Student: The target is the CRISPR-associated endoribonuclease Cas2 from Actinomycetaceae.

Target sequence: MALDAIIAYDIASNRRRTRIAALLEGWGFRIQESVFQLSVSQAELAEIQRQLQELIVESDDVIHIYRLCRSCANGIVVLGTAPTIHDRGLYLGVW

Starting nanobody: DVQLQASGGGSVQAGGSLRLSCVASQNISDFLALGWYRQVPGSQRERVALISGSFISYAGSVEGRFTISRDNAKNSIYLQMNNLKPEDSAVYYCRALSDRSYWGQGTQVTVSS

In silico complex, binder last:
């Protein structure tokens, strides 16, 4: 079964942050500069967690993963219409 | 750095099959993840199938009909698409993840009813 998850990260290294963003872009969509929303199964989320754990430096980095119930996901409110910040080359190439 | 060349798209009638291929310019065994994604104009890119280590993932809409595979000797990944539906029409992109995401140029799949 698919579930919604919000993944927010604060990564000290630009190199590690770029790798984490690239990983998450394969599973879901960026909704803020360092926040992704995913629609994945439990097993998929477990694999994503495993890969994220391998990429971070625990003393320097932090990742929060919020699992959303359906009613909680339906209650998300978006204010503002400013475009999200994207890697210009990547998004232009695939959108 | 890494180049991905996708091919194998085309036009088929519903119920038909296609096999997509993606050849990488370097050894694919070194990537964290390999996958296929698709995009219809005006929509966000959709994950279709992904290999991450020994883990394989399919979108629910293609499960049972599509099979992702890899051939390390040929530096290639494949997507076997069976029982195609008009809803499968899109540009299909291959992706390889290492230090960053590398994307192929895409190959068009068109399924007519």
């Amino acid at each position: 079964m698919a579930l919604d998850a919000i993944i927010a990260y604060d990564i000290a290294s630009n190199r590690r942050r770029t790798r984490i963003a690239a990983l998450l872009e394969g599973w879901g969509f960026r909704i803020q500069e360092s926040v992704f929303q995913l629609s994945v199964s439990q097993a998929e989320l477990a694999e994503i967690q495993r890969q994220l754990q391998e990429l971070i430096v625990e003393s320097d980095d932090v990742i929060h993963i919020y699992r959303l119930c359906r009613s909680c996901a339906n209650g998300i409110v978006v204010l503002g219409t400013a475009p999200t910040i994207h890697d210009r080359g990547l998004y232009l190439g695939v959108w | 750095d890494v180049q991905l060349q996708a091919s194998g798209g085309g036009s088929v009638q519903a119920g038909g099959s296609l096999r997509l291929s993606c050849v990488a310019s370097q050894n694919i065994s070194d990537f964290l993840a390999l996958g296929w994604y698709r995009q219809v104009p005006g929509s966000q890119r959709e994950r279709v199938a992904l290999i991450s280590g020994s883990f394989i993932s399919y979108a629910g809409s293609v499960e049972g009909r599509f099979t992702i595979s890899r051939d390390n000797a040929k530096n290639s990944i494949y997507l076997q698409m069976n029982n195609l539906k008009p809803e499968d029409s899109a540009v299909y992109y291959c992706r390889a993840l290492s230090d960053r995401s590398y994307w192929g140029q895409g190959t068009q799949v068109t399924v007519s009813s």

Tutor: Every structure and every effect on binding here comes from computation, not from measurement.

Student: Numbering straight along each chain, what does Leu97Ile do in the nanobody's CDR3?

Tutor: The mutant is about level in the prediction, so the starting design remains our template. Leu97 rests against the target's helical Ala22 and Leu23, while isoleucine keeps only Ala22. Polar contacts elsewhere also shift, with gains perhaps offsetting losses.

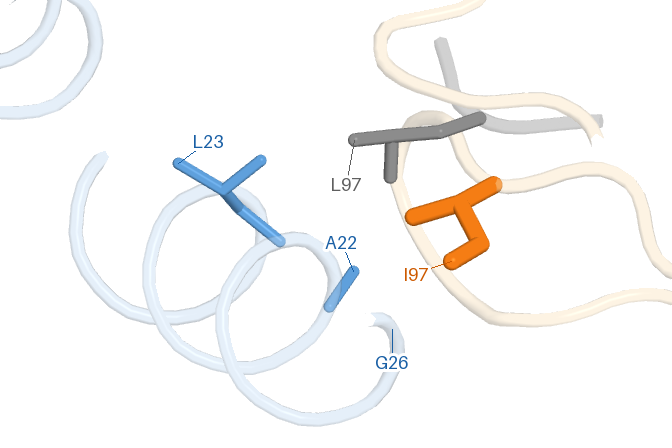
Leu97Ile near Ala22, Leu23 and Gly26, with the old side chain gray, the new one orange and target residues blue. Here and below, any dashes link polar atoms that lie close in one sampled model; the description keeps to bonds found in a majority of the models.

Student: What about Leu50Arg in CDR2?

Tutor: It comes out far behind in the prediction. Leu50 lies against the target's Trp27, and with arginine no reliable complex emerges. A long, charged side chain probably suits that aromatic surface poorly.

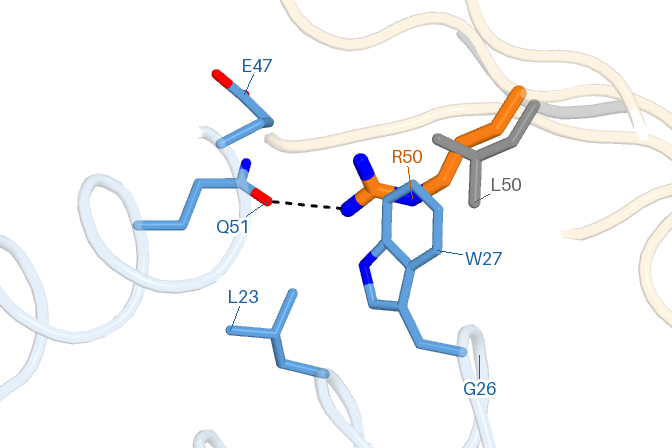
Leu50Arg with the target's Leu23, Gly26, Trp27, Glu47 and Gln51.

Student: And Asp99Trp in CDR3?

Tutor: By the score, it is inferior. Asp99 only grazes the target's Arg19, yet the tryptophan mutant cannot be placed with confidence. Added bulk or the loss of a negative charge near arginine could be responsible.

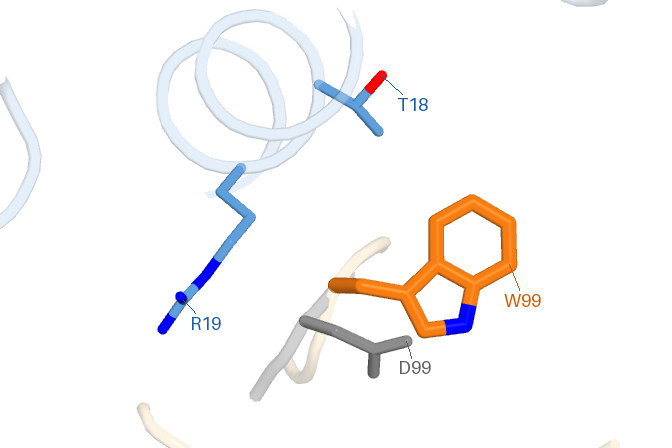
Asp99Trp beside the target's Thr18 and Arg19.

Student: How does Leu50Asp fare?

Tutor: It is far inferior by the score, with no dependable binding arrangement. Both charges fare badly here, which suggests that the target's Trp27 needs a nonpolar partner.

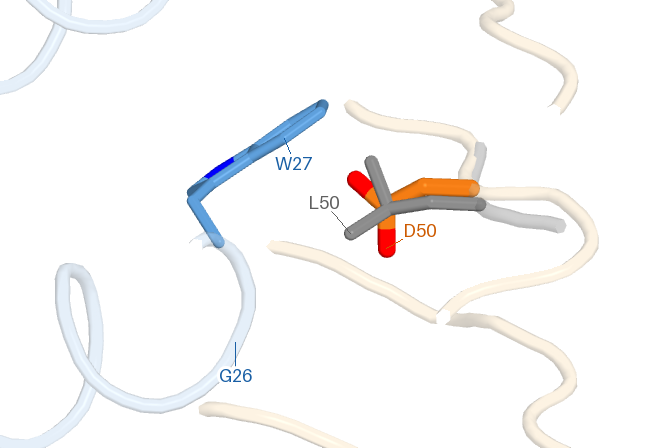
Leu50Asp with the target's Gly26 and Trp27.

Student: What happens with Asp99Val?

Tutor: This mutant falls behind in the prediction. Valine brushes the target's Thr18 and Ala22 instead of Arg19. The binder's Arg95 gains a salt bridge to Glu25, but its Leu97 leaves Leu23 and its Ser52 loses a hydrogen bond to Glu47. Since valine is small, bulk alone seems not to be the problem.

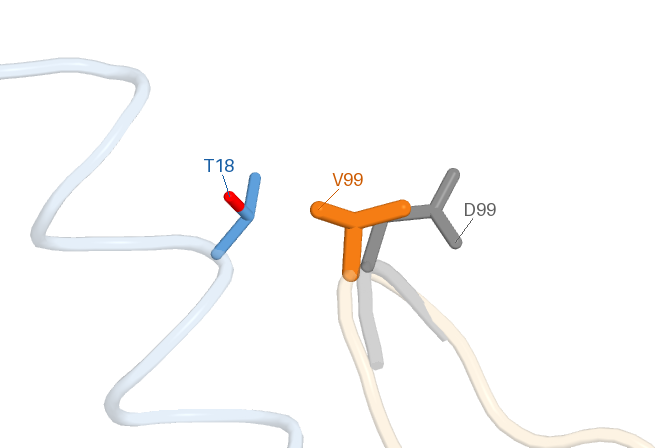
Asp99Val near the target's Thr18, with the old binder laid onto the new pose.

Student: And Asp99Met?

Tutor: It is inferior by the score, and its placement is uncertain. Flexible methionine, like the other nonpolar replacements, cannot offer the target's Arg19 a complementary charge, which may matter.

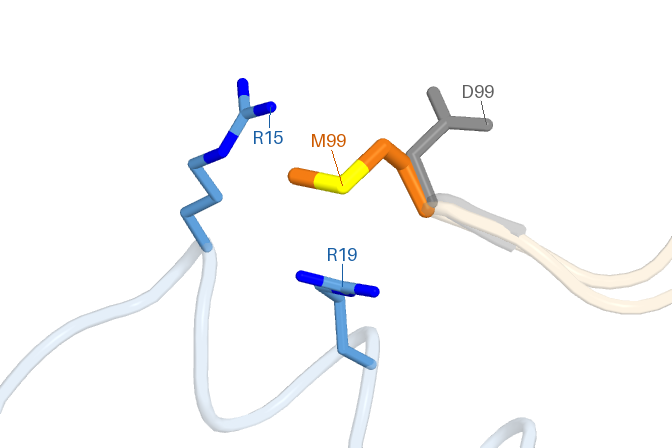
Asp99Met laid onto the earlier design's pose, near the target's Arg15 and Arg19.

Student: What does Phe55Asp do in CDR2?

Tutor: The prediction puts it far behind. Phe55 covers Ala43, Glu44 and Glu47 on a target helix, whereas the mutant finds no convincing fit. Aspartate probably sacrifices that packing while bringing negative charge toward two glutamates.

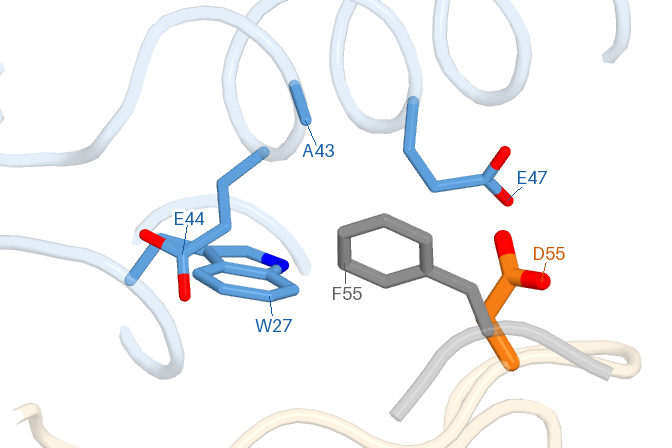
Phe55Asp with the target's Trp27, Ala43, Glu44 and Glu47.

Student: And nearby Ser57Glu?

Tutor: That is far inferior by the score. Ser57 sits against the target's Trp27 and Glu44 and hydrogen-bonds to the latter. The mutant has no trustworthy pose, plausibly because glutamate crowds the spot and repels Glu44.

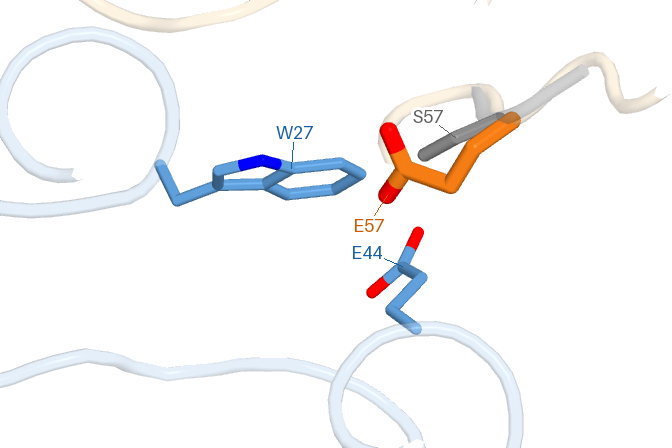
Ser57Glu laid onto the earlier design's pose, beside the target's Trp27 and Glu44.

Student: What about Ser29Leu in CDR1?

Tutor: It comes out ahead in the prediction and becomes the template. Neither residue touches the target consistently, so the effect is probably indirect. The binder's Leu32 now meets Arg19, and new hydrogen bonds join its Ser52 to Gln51 and its Arg95 to the Glu25 backbone. Some contacts go, including the salt bridge from its Arg47 to Glu44.

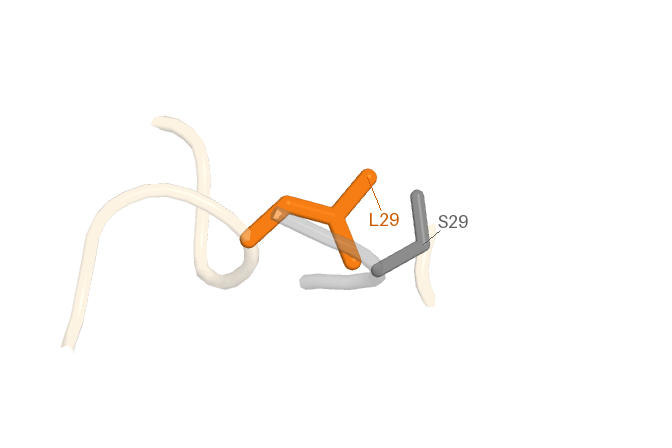
Ser29Leu, with no target residue close enough to draw.

Student: On that template, what does Arg95His do in CDR3?

Tutor: It lands far behind in the prediction. Arg95 lies along the target's Glu25, forming a salt bridge and a hydrogen bond to its backbone. Histidine makes no lasting contact, and the binder's Leu97 also loses Gly26. Being shorter and mostly neutral, histidine likely lacks both the reach and the charge.

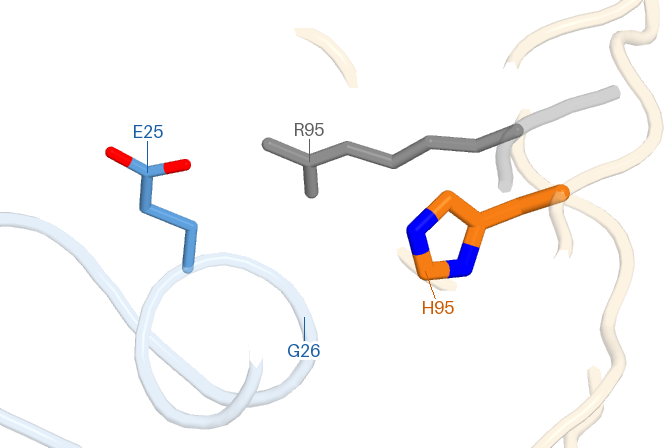
Arg95His with the target's Glu25 and Gly26.

Student: And Ser101Tyr in the same loop?

Tutor: By the score, the mutant is far inferior. Ser101 just skims the target's Glu25, and tyrosine leaves the complex without a reliable model. There may be too little room for a ring.

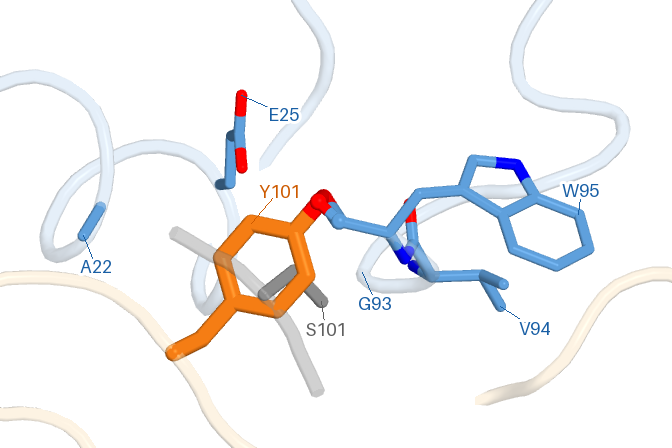
Ser101Tyr with the target's Ala22, Glu25, Gly93, Val94 and Trp95.

Student: How about Gly53Asp in CDR2?

Tutor: It is superior by the score, so it joins Leu29 in the template. Gly53 lightly touches the target's Gln51, while aspartate has no stable contact. The binder's Ser54 gains a hydrogen bond to Arg50 and its Tyr37 regains packing against Gly26, although its Ser52 stops bonding to Gln51. A small loop adjustment might explain the gain.

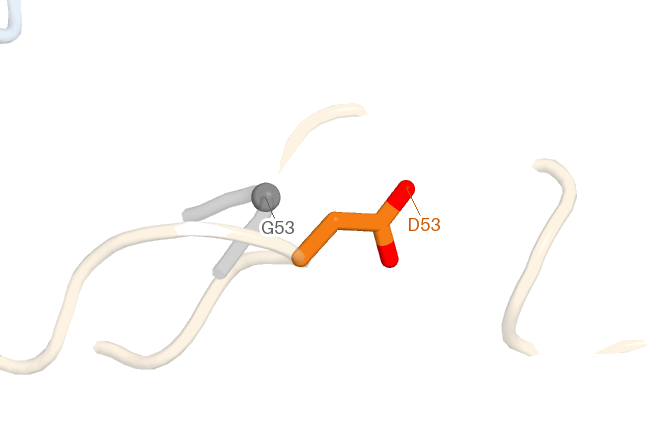
Gly53Asp, with no target residue near enough to show.

Student: What does Leu97Val do?

Tutor: It comes out behind in the prediction. Leu97 now spans the target's Ala22 and Gly26, but valine reaches only Ala22. The binder's Arg95 also moves its backbone-directed hydrogen bond from Glu25 to Ala22, and its Phe55 leaves Trp27. Isoleucine was tolerated earlier, so valine may simply be too short.

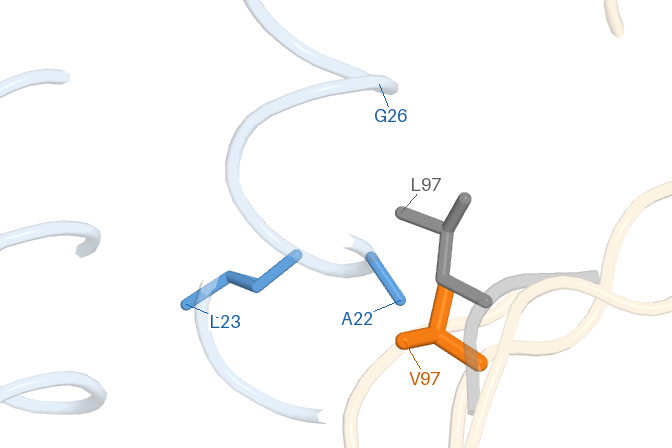
Leu97Val against the target's Ala22, Leu23 and Gly26.

Student: And Asp99Glu?

Tutor: The mutant is inferior by the score. Both residues sit loosely by the target's Thr18, Arg19 and Ala22. The binder's Ser101 gains a hydrogen bond to Glu25, but its Leu97 loses Ala22. Charge alone is therefore not enough; aspartate's size and shape may also suit the loop.

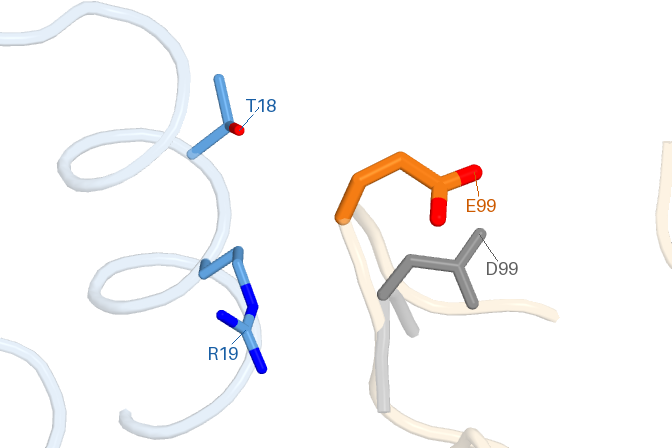
Asp99Glu beside the target's Thr18 and Arg19.

Student: What about Arg100Lys in CDR3?

Tutor: The prediction is essentially unchanged, and the template keeps arginine. Either positive residue only grazes the target's Ala22. The contact changes elsewhere match those of Asp99Glu, so they cannot by themselves explain that mutant's decline.

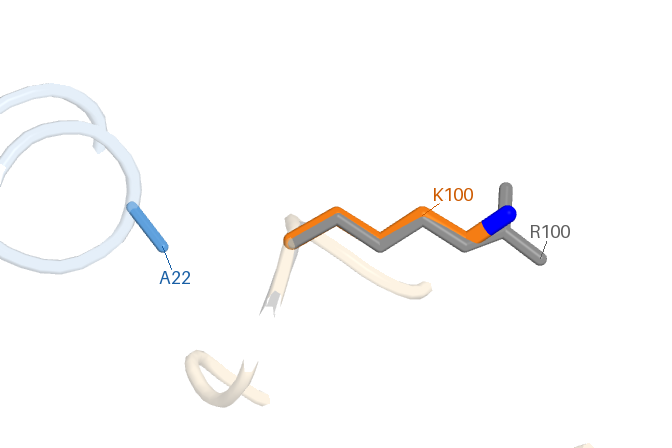
Arg100Lys near the target's Ala22, with the old binder laid onto the new pose.

Student: And Arg100Met?

Tutor: It roughly ties with the template by the score and is not kept. Methionine makes the same faint contact with the target's Ala22, and no other contact changes. Positive charge seems dispensable here.

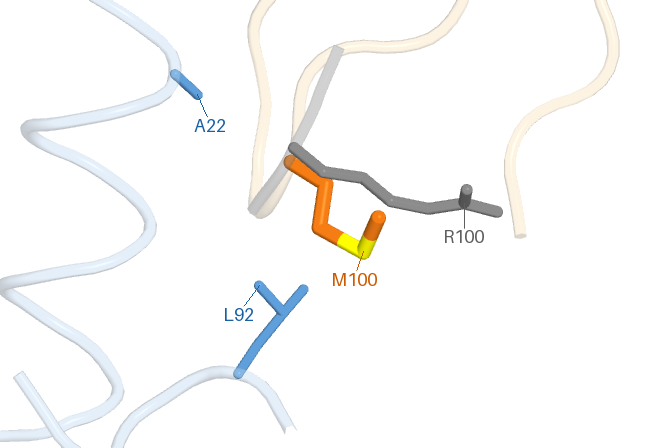
Arg100Met with the target's Ala22 and Leu92.

Student: How does Arg100Leu fare?

Tutor: This one comes out ahead in the prediction and becomes the template. Leucine brushes the target's Thr18 as well as Ala22. The binder's Ser52 recovers its hydrogen bond to Glu47, while its Phe55 loses Trp27. Since methionine gives no gain, leucine's branched shape may matter more than removing charge, though such light contacts settle little.

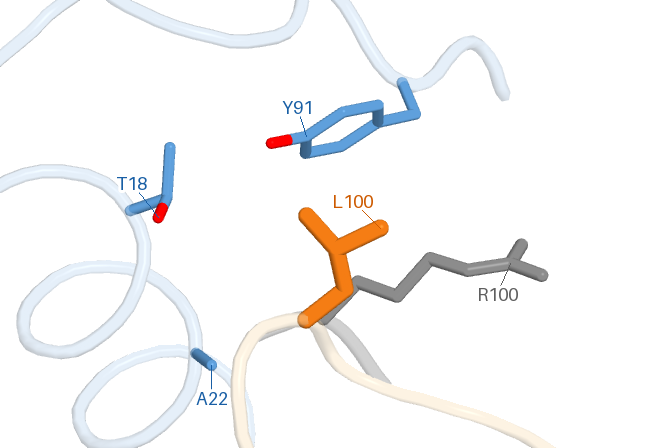
Arg100Leu with the target's Thr18, Ala22 and Tyr91.

Student: Which design is best overall?

Tutor: The one combining Ser29Leu, Gly53Asp and Arg100Leu. It is far ahead of the start in the prediction, with a confidently modelled interface, although none of the three new residues makes firm contact with the target.

Final nanobody: DVQLQASGGGSVQAGGSLRLSCVASQNILDFLALGWYRQVPGSQRERVALISDSFISYAGSVEGRFTISRDNAKNSIYLQMNNLKPEDSAVYYCRALSDLSYWGQGTQVTVSS

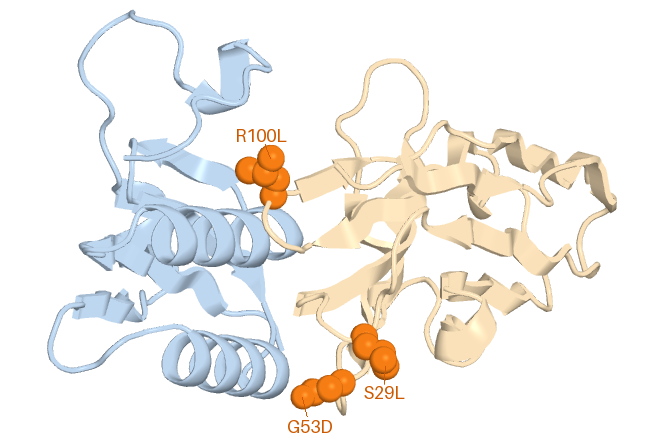
The final complex, with the target pale blue, the binder pale orange and side chains that differ from the start as orange spheres.

Student: So what does this target want from a binder?

Tutor: The predictions favor nonpolar cover for its helices, supported by well-placed polar contacts. The binder's Leu50 covers Trp27, its Phe55 lies across Ala43, Glu44 and Glu47, and its Leu97 spans Ala22, Leu23 and Gly26. They also favor a long, positive Arg95 for the target's Glu25, and a small Ser57 that can hydrogen-bond to Glu44.

Other binder residues contribute in the model but are never mutated: Leu32 meets Arg19, Leu23 and Leu55, Ser52 bonds to Glu47, and framework Tyr37 and Arg47 bond to the backbones of Gly26 and Trp27, respectively.

Around that core, the predictions favor Leu29, Asp53, Asp99, Leu100 and a small Ser101. They disfavor charge at binder position 50, acids at 55 or 57 facing the target's glutamates, shorter side chains at 95 or 97, and a bulky ring at 101.